# A nanobody interface on the RCK domain of PBPRA2144

The starting nanobody lay across the strands and adjoining loops of its target, the RCK C-terminal domain of the putative transport protein PBPRA2144 from Photobacterium profundum. All structures and binding effects described here were computed, not measured.

Target sequence: KEAEEFEVQNGHKKQNLHTLNVAIRNPNLNGLQLKDVPALAEGDIVCSRLKRGEKLHVPRPDTRIETNDLLHLVGAKHALEKARLVIGE

Starting nanobody: QVQLVESGGGLVQPGGSLRLSCAASGFTVYDADLYWVRQAPGKGPEWLSHMAAGVDDTKYTDSVKGRFTISRDNAKNTLYLQMNSLKPDDTAVYYCVAVLDWEEGELYWGQGTQVTVSS

Co-folded model of the target and the binder:
Amino acid sequence: KEAEEFEVQNGHKKQNLHTLNVAIRNPNLNGLQLKDVPALAEGDIVCSRLKRGEKLHVPRPDTRIETNDLLHLVGAKHALEKARLVIGE
Amino acid sequence: QVQLVESGGGLVQPGGSLRLSCAASGFTVYDADLYWVRQAPGKGPEWLSHMAAGVDDTKYTDSVKGRFTISRDNAKNTLYLQMNSLKPDDTAVYYCVAVLDWEEGELYWGQGTQVTVSS
């Protein structure tokens, strides 16, 4: 909420790009390739990191995801919010 | 103190080329996730390219694939964007953006450099 309020109030276009760390909690996504995750595929979202357990990876479009993977996403706030709803918390 | 300074923008004719530079201080470019982002008049920011920390992995948005190339020079602590086959639609302010700690997620922005593609 604060980020949305700040973005609108500020009016600066730079504040319209955000980051989000989200854990995969939607079991229907387990085993999909990143490129095939709907909310990520349709949004201009970059997934820069994938953490699985203690291991940190730089993912590619064909990287398969697993439940409880932690994704670092960069994109427009509205796209990230949509992605969070699909992926989990 | 973290600082990013873009340069190399200007006026260029359609089909032309420009190379943008982003000089970094306060951190080592090799250790950061680095992005080129542009913002055209009346539009929101659009990420263009990503250079991953610690590896030579690069990503591009579809609109610039094959035309733009991201690179970094670790000795000069500088990020580059080579832009070829420029189109009027590429007119925008171009920013370099860094994420130093992906867990924190803070974005560090440069001041931007204007690119204008016009006859």

Numbering is sequential along each chain, and residues belong to the nanobody unless marked as the target's. In CDR3, W102 rested among target N21, R49, K51, L56, L70 and H72. In CDR1, D33 formed a salt bridge with target R49, and Y35 lay against target V46 and V74. CDR2 reached target S48 and V58 to R60, while framework residues V37, P45 and W109 gathered around target L17.

## CDR3 and the target strands

Step 1, E103G, replaced a glutamate that had a salt bridge to target K51 and a backbone hydrogen bond to target N21. Predicted affinity fell. The variant could not be placed reliably, perhaps because glycine loosened the loop.

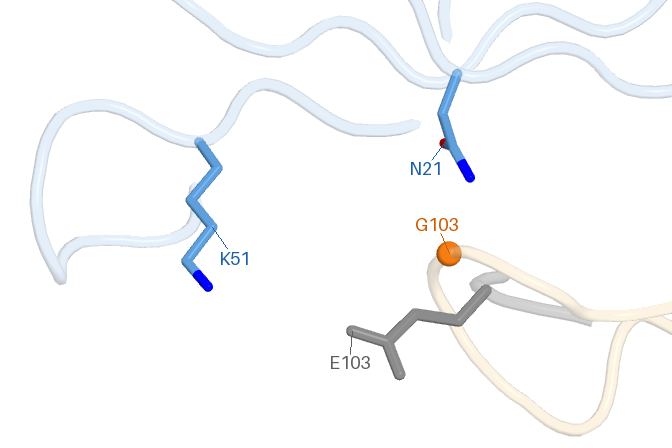
E103G is shown near target N21 and K51, with the old side chain in gray, the new residue in orange and the target in blue. Throughout, dashed lines are the polar contacts of just the one model drawn; a bond that most other predictions lack is treated as absent in the text.

Step 2, V99E, changed a valine that only grazed target H72. Predicted affinity rose, and the variant became the incumbent, the design on which further mutations were made. E99 lay against target H72 and hydrogen-bonded to it. This polar pairing apparently outweighed the loss of the E103 salt bridge and of the V37 and P45 contacts with target L17.

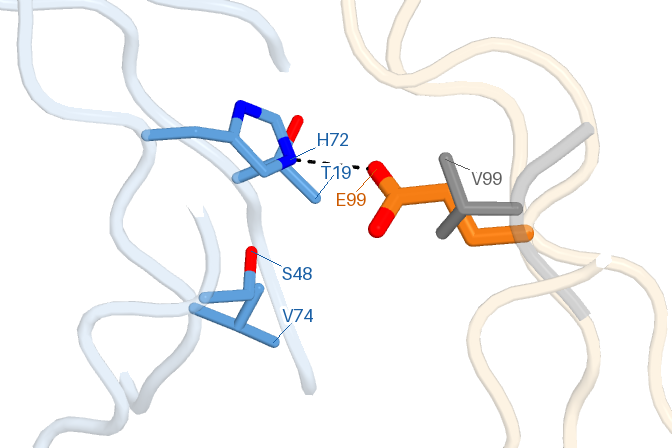
V99E is shown with target T19, S48, H72 and V74.

In step 3, E99Y put an aromatic ring in place of this partner of target H72. Predicted affinity fell sharply, and no dependable pose emerged. Tyrosine was probably too bulky for the site.

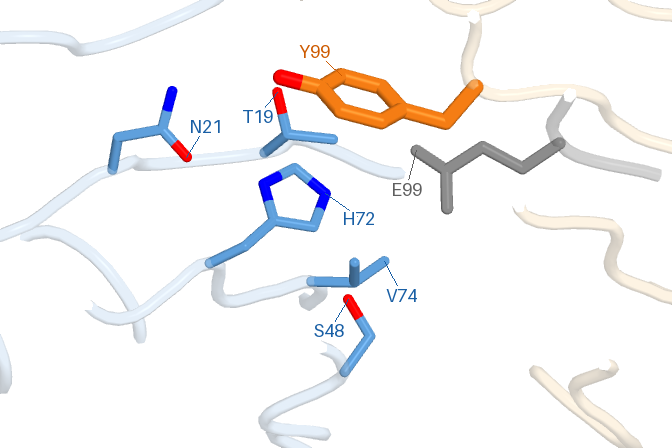
E99Y is shown with target T19, S48, H72 and V74.

Step 4 applied L107R to a leucine resting on target L17 and T19. The mutation was predicted to be harmful and left the binding mode uncertain. A charged group plausibly suited this partly hydrophobic patch poorly.

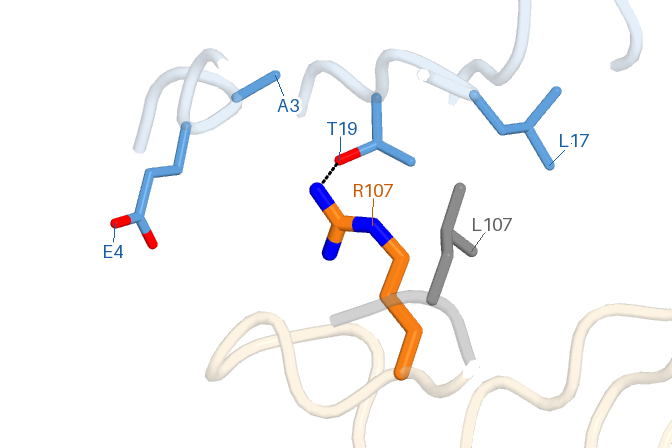
L107R appears beside target L17 and T19.

Step 5 combined H50L+K59Y+W102H+G105H. H50 had touched target V46 and S48, K59 had bonded to the backbone of target P59, W102 had covered the patch around target R49, and the G105 backbone had bonded to target T19. Predicted affinity was lower. H105 hydrogen-bonded to target T19, but H102 no longer reached target K51, L56 or L70, and D57 lost target V58 and R60. No single mutation could be blamed.

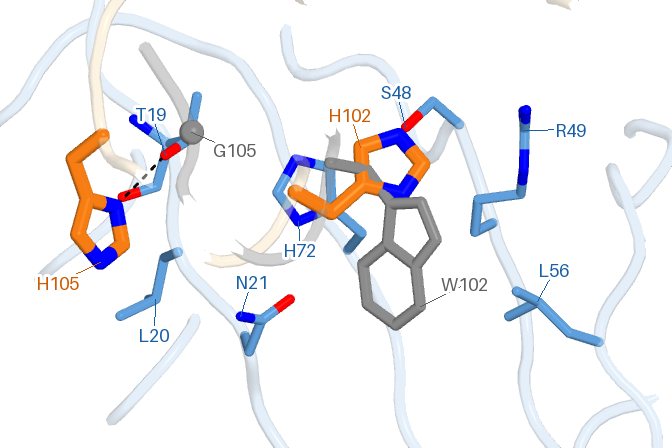
W102H+G105H is shown with target T19, N21, R49 and H72.

In step 6, E99D shortened the side chain bonded to target H72. Predicted affinity fell. Aspartate kept the hydrogen bond but not the packing, suggesting that length mattered alongside charge.

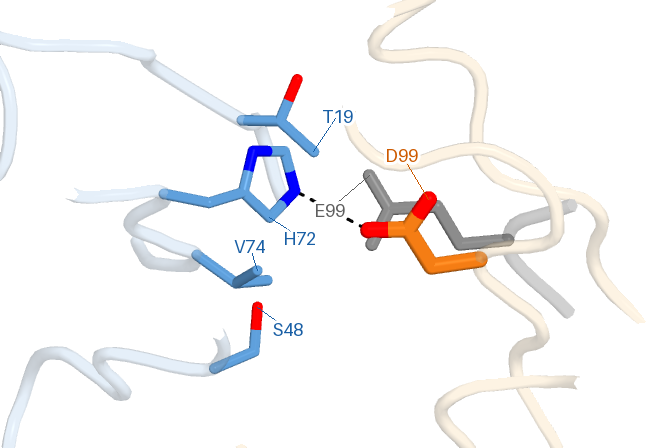
E99D appears with target T19, S48, H72 and V74.

## The CDR loops around target S48 and R49

Step 7 introduced Y35W+A53Y+D57Y+E99Y. Y35 had contacted target V74, A53 had brushed target R49, D57 had engaged target V58 and R60, and E99 had held target H72. Predicted affinity was far lower, with no trustworthy pose. Crowding by the larger rings seemed likely, and E99Y alone had already fared similarly.

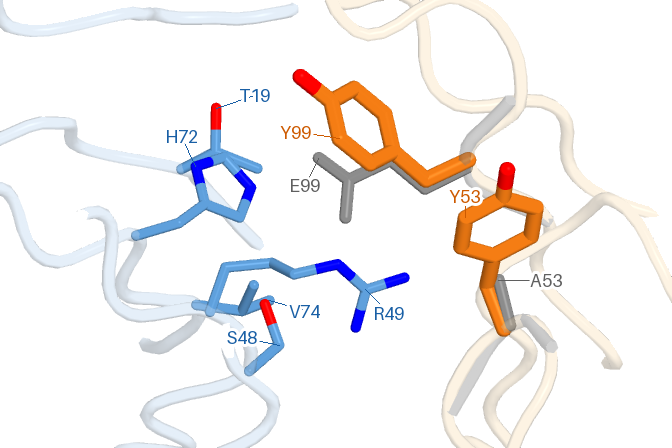
E99Y+A53Y is overlaid on the earlier pose, near target R49 and H72.

Step 8 was Y35H+A52V+K59W+E103G. The old residues had met, respectively, target V74, V58, the P59 backbone and, marginally, N21 and K51. Predicted affinity fell steeply. Without a reliable complex, the contacts offered no explanation.

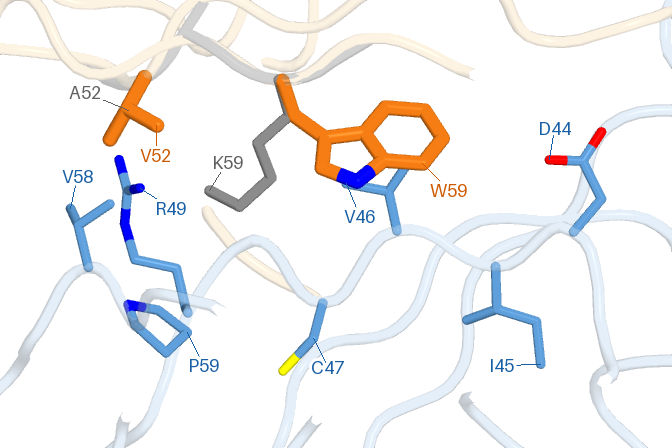
K59W+A52V is overlaid on the earlier pose, near target V46, V58 and P59.

Step 9, D33E+W102M, altered both the salt bridge to target R49 and the tryptophan lying against that arginine. Predicted affinity rose, and both mutations were carried forward. E33 added packing to the salt bridge, while M102 touched target R49 and H72 and made a backbone hydrogen bond to target N21. Y35 gained a hydrogen bond to target S48 and V37 regained target L17, although A52 and K59 lost their earlier contacts. A longer acid and a flexible methionine may have fitted better around the arginine, but neither was tested alone.

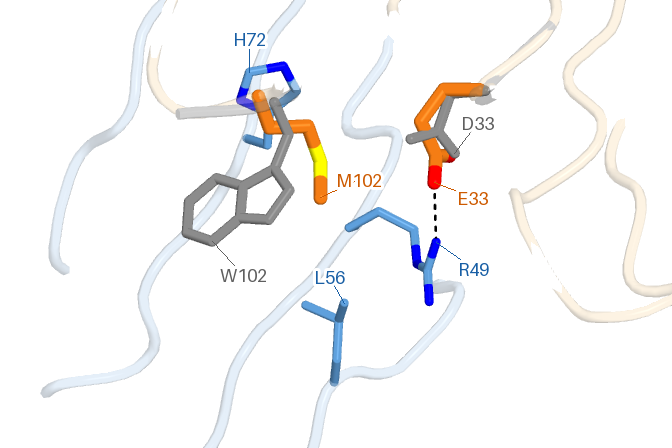
D33E+W102M is shown with target R49, L56 and H72, with the old binder overlaid on the new pose.

Step 10 repeated E99D in the new incumbent, where E99 still held target H72. This time predicted affinity was much lower. Aspartate again kept only the hydrogen bond, and a new contact between M102 and target L56 evidently did not compensate.

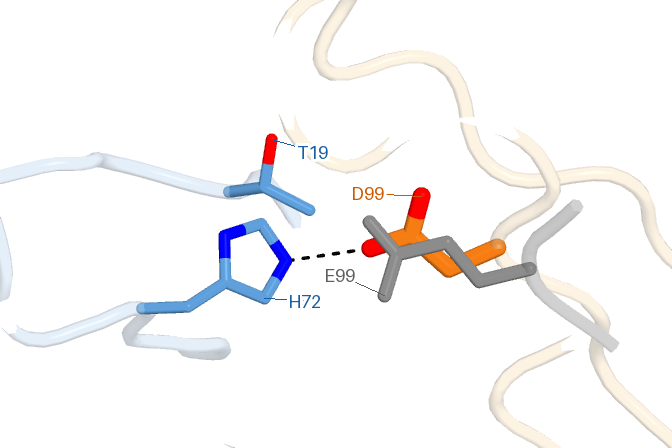
E99D appears beside target T19 and H72.

Step 11 made E33D+D57E+M102W+E103R. E33 and M102 had flanked target R49, D57 had rested on target V58, and E103 had skimmed target N21. The set was predicted to be harmful. E57 formed a salt bridge with target R60 and tryptophan spread more widely, but D33 lost the packing on target R49, Y35 lost target S48, and V37 lost target L17. Undoing step 9 may have cost more than the additions returned.

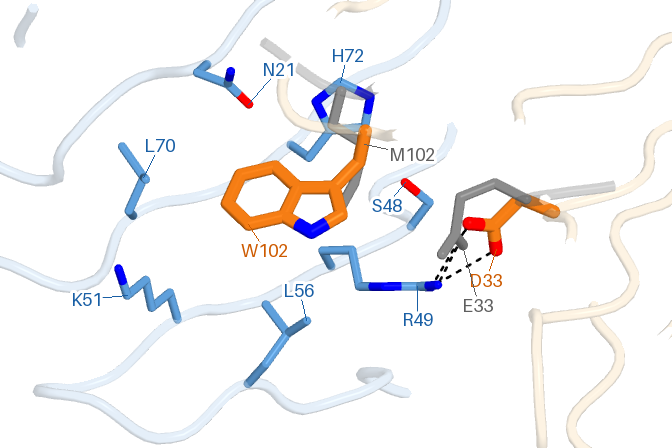
M102W+E33D is shown with target N21, R49, L56, L70 and H72.

Step 12 brought E33D+H50L+G105N+L107V. E33 had paired with target R49, H50 had touched target S48, G105 had grazed target T19, and L107 had covered target L17 and T19. Predicted affinity fell greatly, and the nanobody shifted. N105 hydrogen-bonded to target T19, but V107 scarcely reached the target and Y35 lost target S48. The shorter side chains at 33 and 107 possibly loosened the fit.

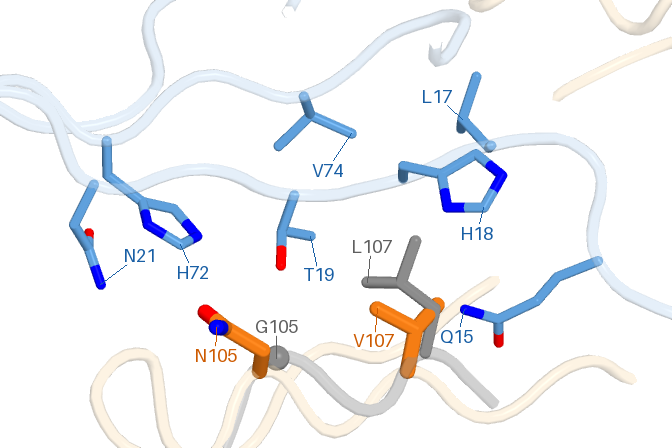
L107V+G105N appears with target L17, H18 and T19.

## The CDR2 edge and the neighboring strand face

In step 13, T28L+V55T+K59H+E104K, only K59 had been in steady contact, resting on target S48 and bonding to the backbone of target C47 and S48. Predicted affinity was higher, making this variant the incumbent. H59 lay against target V46 and S48 and hydrogen-bonded to the backbone of target P59. W47 gained target I45, and M102 gained target L56. T55 merely brushed target V58, and L28 and K104 made no lasting contact, so H59 was the likeliest contributor, though it was not isolated.

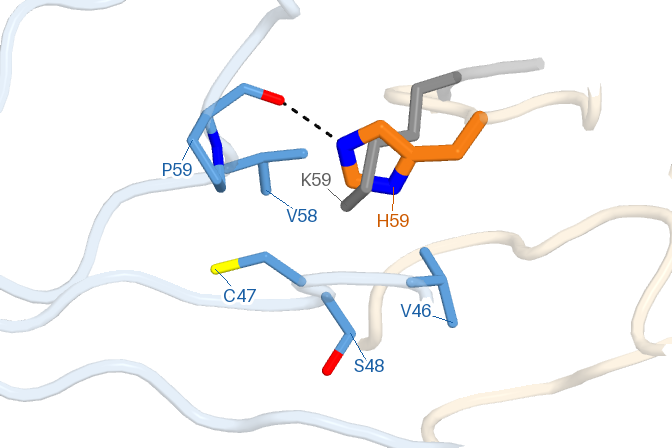
K59H is shown with target V46, C47, S48 and P59.

Step 14 introduced Y35G+D57L+E99S+G105Q. Y35 had engaged target S48 and V74, D57 target V58, and E99 target H72, while G105 had grazed target T19. The combination was predicted to be very harmful, and no convincing pose was found. Cutting back two central hydrogen-bonding side chains was a plausible cause.

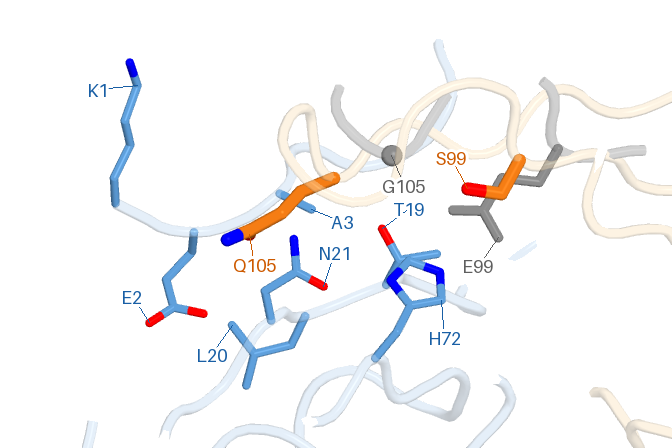
G105Q+E99S appears with target T19, N21 and H72.

Step 15, H59V, replaced the histidine spanning target V46, S48 and P59. Predicted affinity fell sharply. Valine touched target R60 instead, the T58 backbone bonded to that arginine, and W47 lost target I45. A short nonpolar side chain presumably could supply neither the ring's reach nor its hydrogen bond.

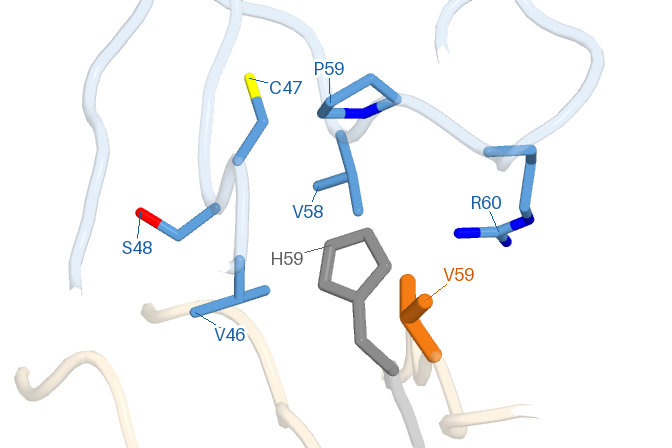
H59V is shown with target V46, S48, P59 and R60.

Step 16 revisited L107R, with the leucine still on target L17 and T19. Predicted affinity was far lower. As in step 4, the complex was poorly defined, consistent with a need for nonpolar packing here.

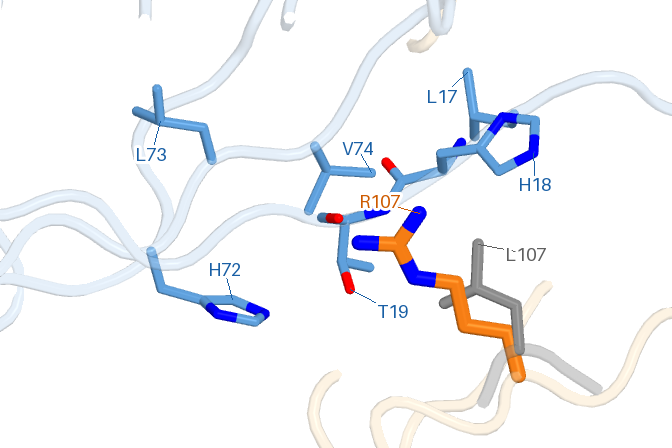
L107R is overlaid on the earlier pose, near target L17, T19 and V74.

Step 17, Y35H+G105A, changed the tyrosine on target S48 and V74 and the glycine near target T19. A large fall in predicted affinity followed. H35 kept target V74 but lost target S48, A105 touched target E4, and W47 lost target I45. Histidine may have been too short to stand in for the tyrosine hydroxyl, although alanine could also have strained CDR3.

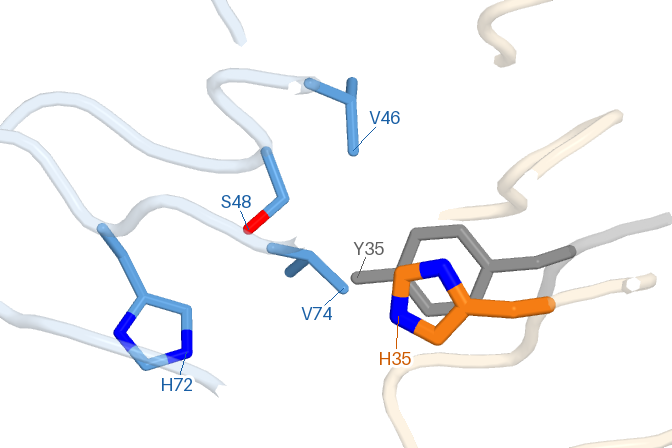
Y35H is shown with target V46, S48, H72 and V74.

## The interface as a whole

The best design was that of step 13, carrying T28L+D33E+V55T+K59H+V99E+W102M+E104K. Its interface was modelled with confidence, and its predicted affinity was far higher than that of the starting nanobody.

Final sequence: QVQLVESGGGLVQPGGSLRLSCAASGFLVYDAELYWVRQAPGKGPEWLSHMAAGTDDTHYTDSVKGRFTISRDNAKNTLYLQMNSLKPDDTAVYYCVAELDMEKGELYWGQGTQVTVSS

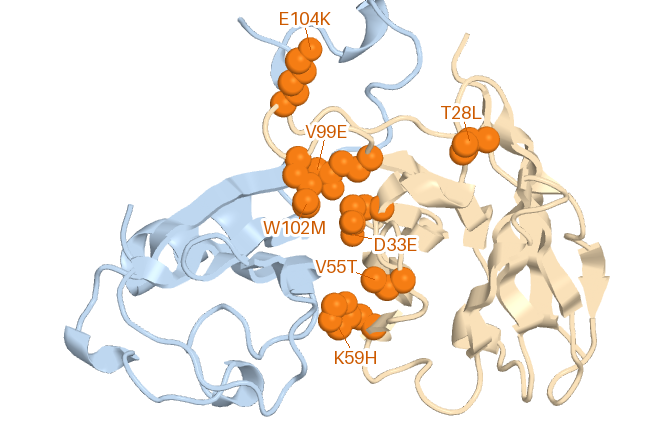
The final complex is shown with the target in pale blue, the binder in pale orange and the mutated side chains as orange spheres.

The predictions favored a polar center with side chains of the proper reach. Single mutations gave the clearest support to glutamate at 99 against target H72, histidine at 59 against target V46, S48 and P59, and leucine at 107 on target L17 and T19. Combined mutations pointed to tyrosine at 35 on target S48 and V74, and to glutamate at 33 with methionine at 102 around target R49. Framework residues P45, W47, Y95 and W109 added packing but were never varied.

The predictions disfavored shorter or aromatic residues at 99, valine at 59, arginine at 107 and glycine at 103. Every set that replaced Y35 or G105 also lowered predicted affinity. Overall, they favored side chains that could pack and hydrogen-bond at once over added bulk.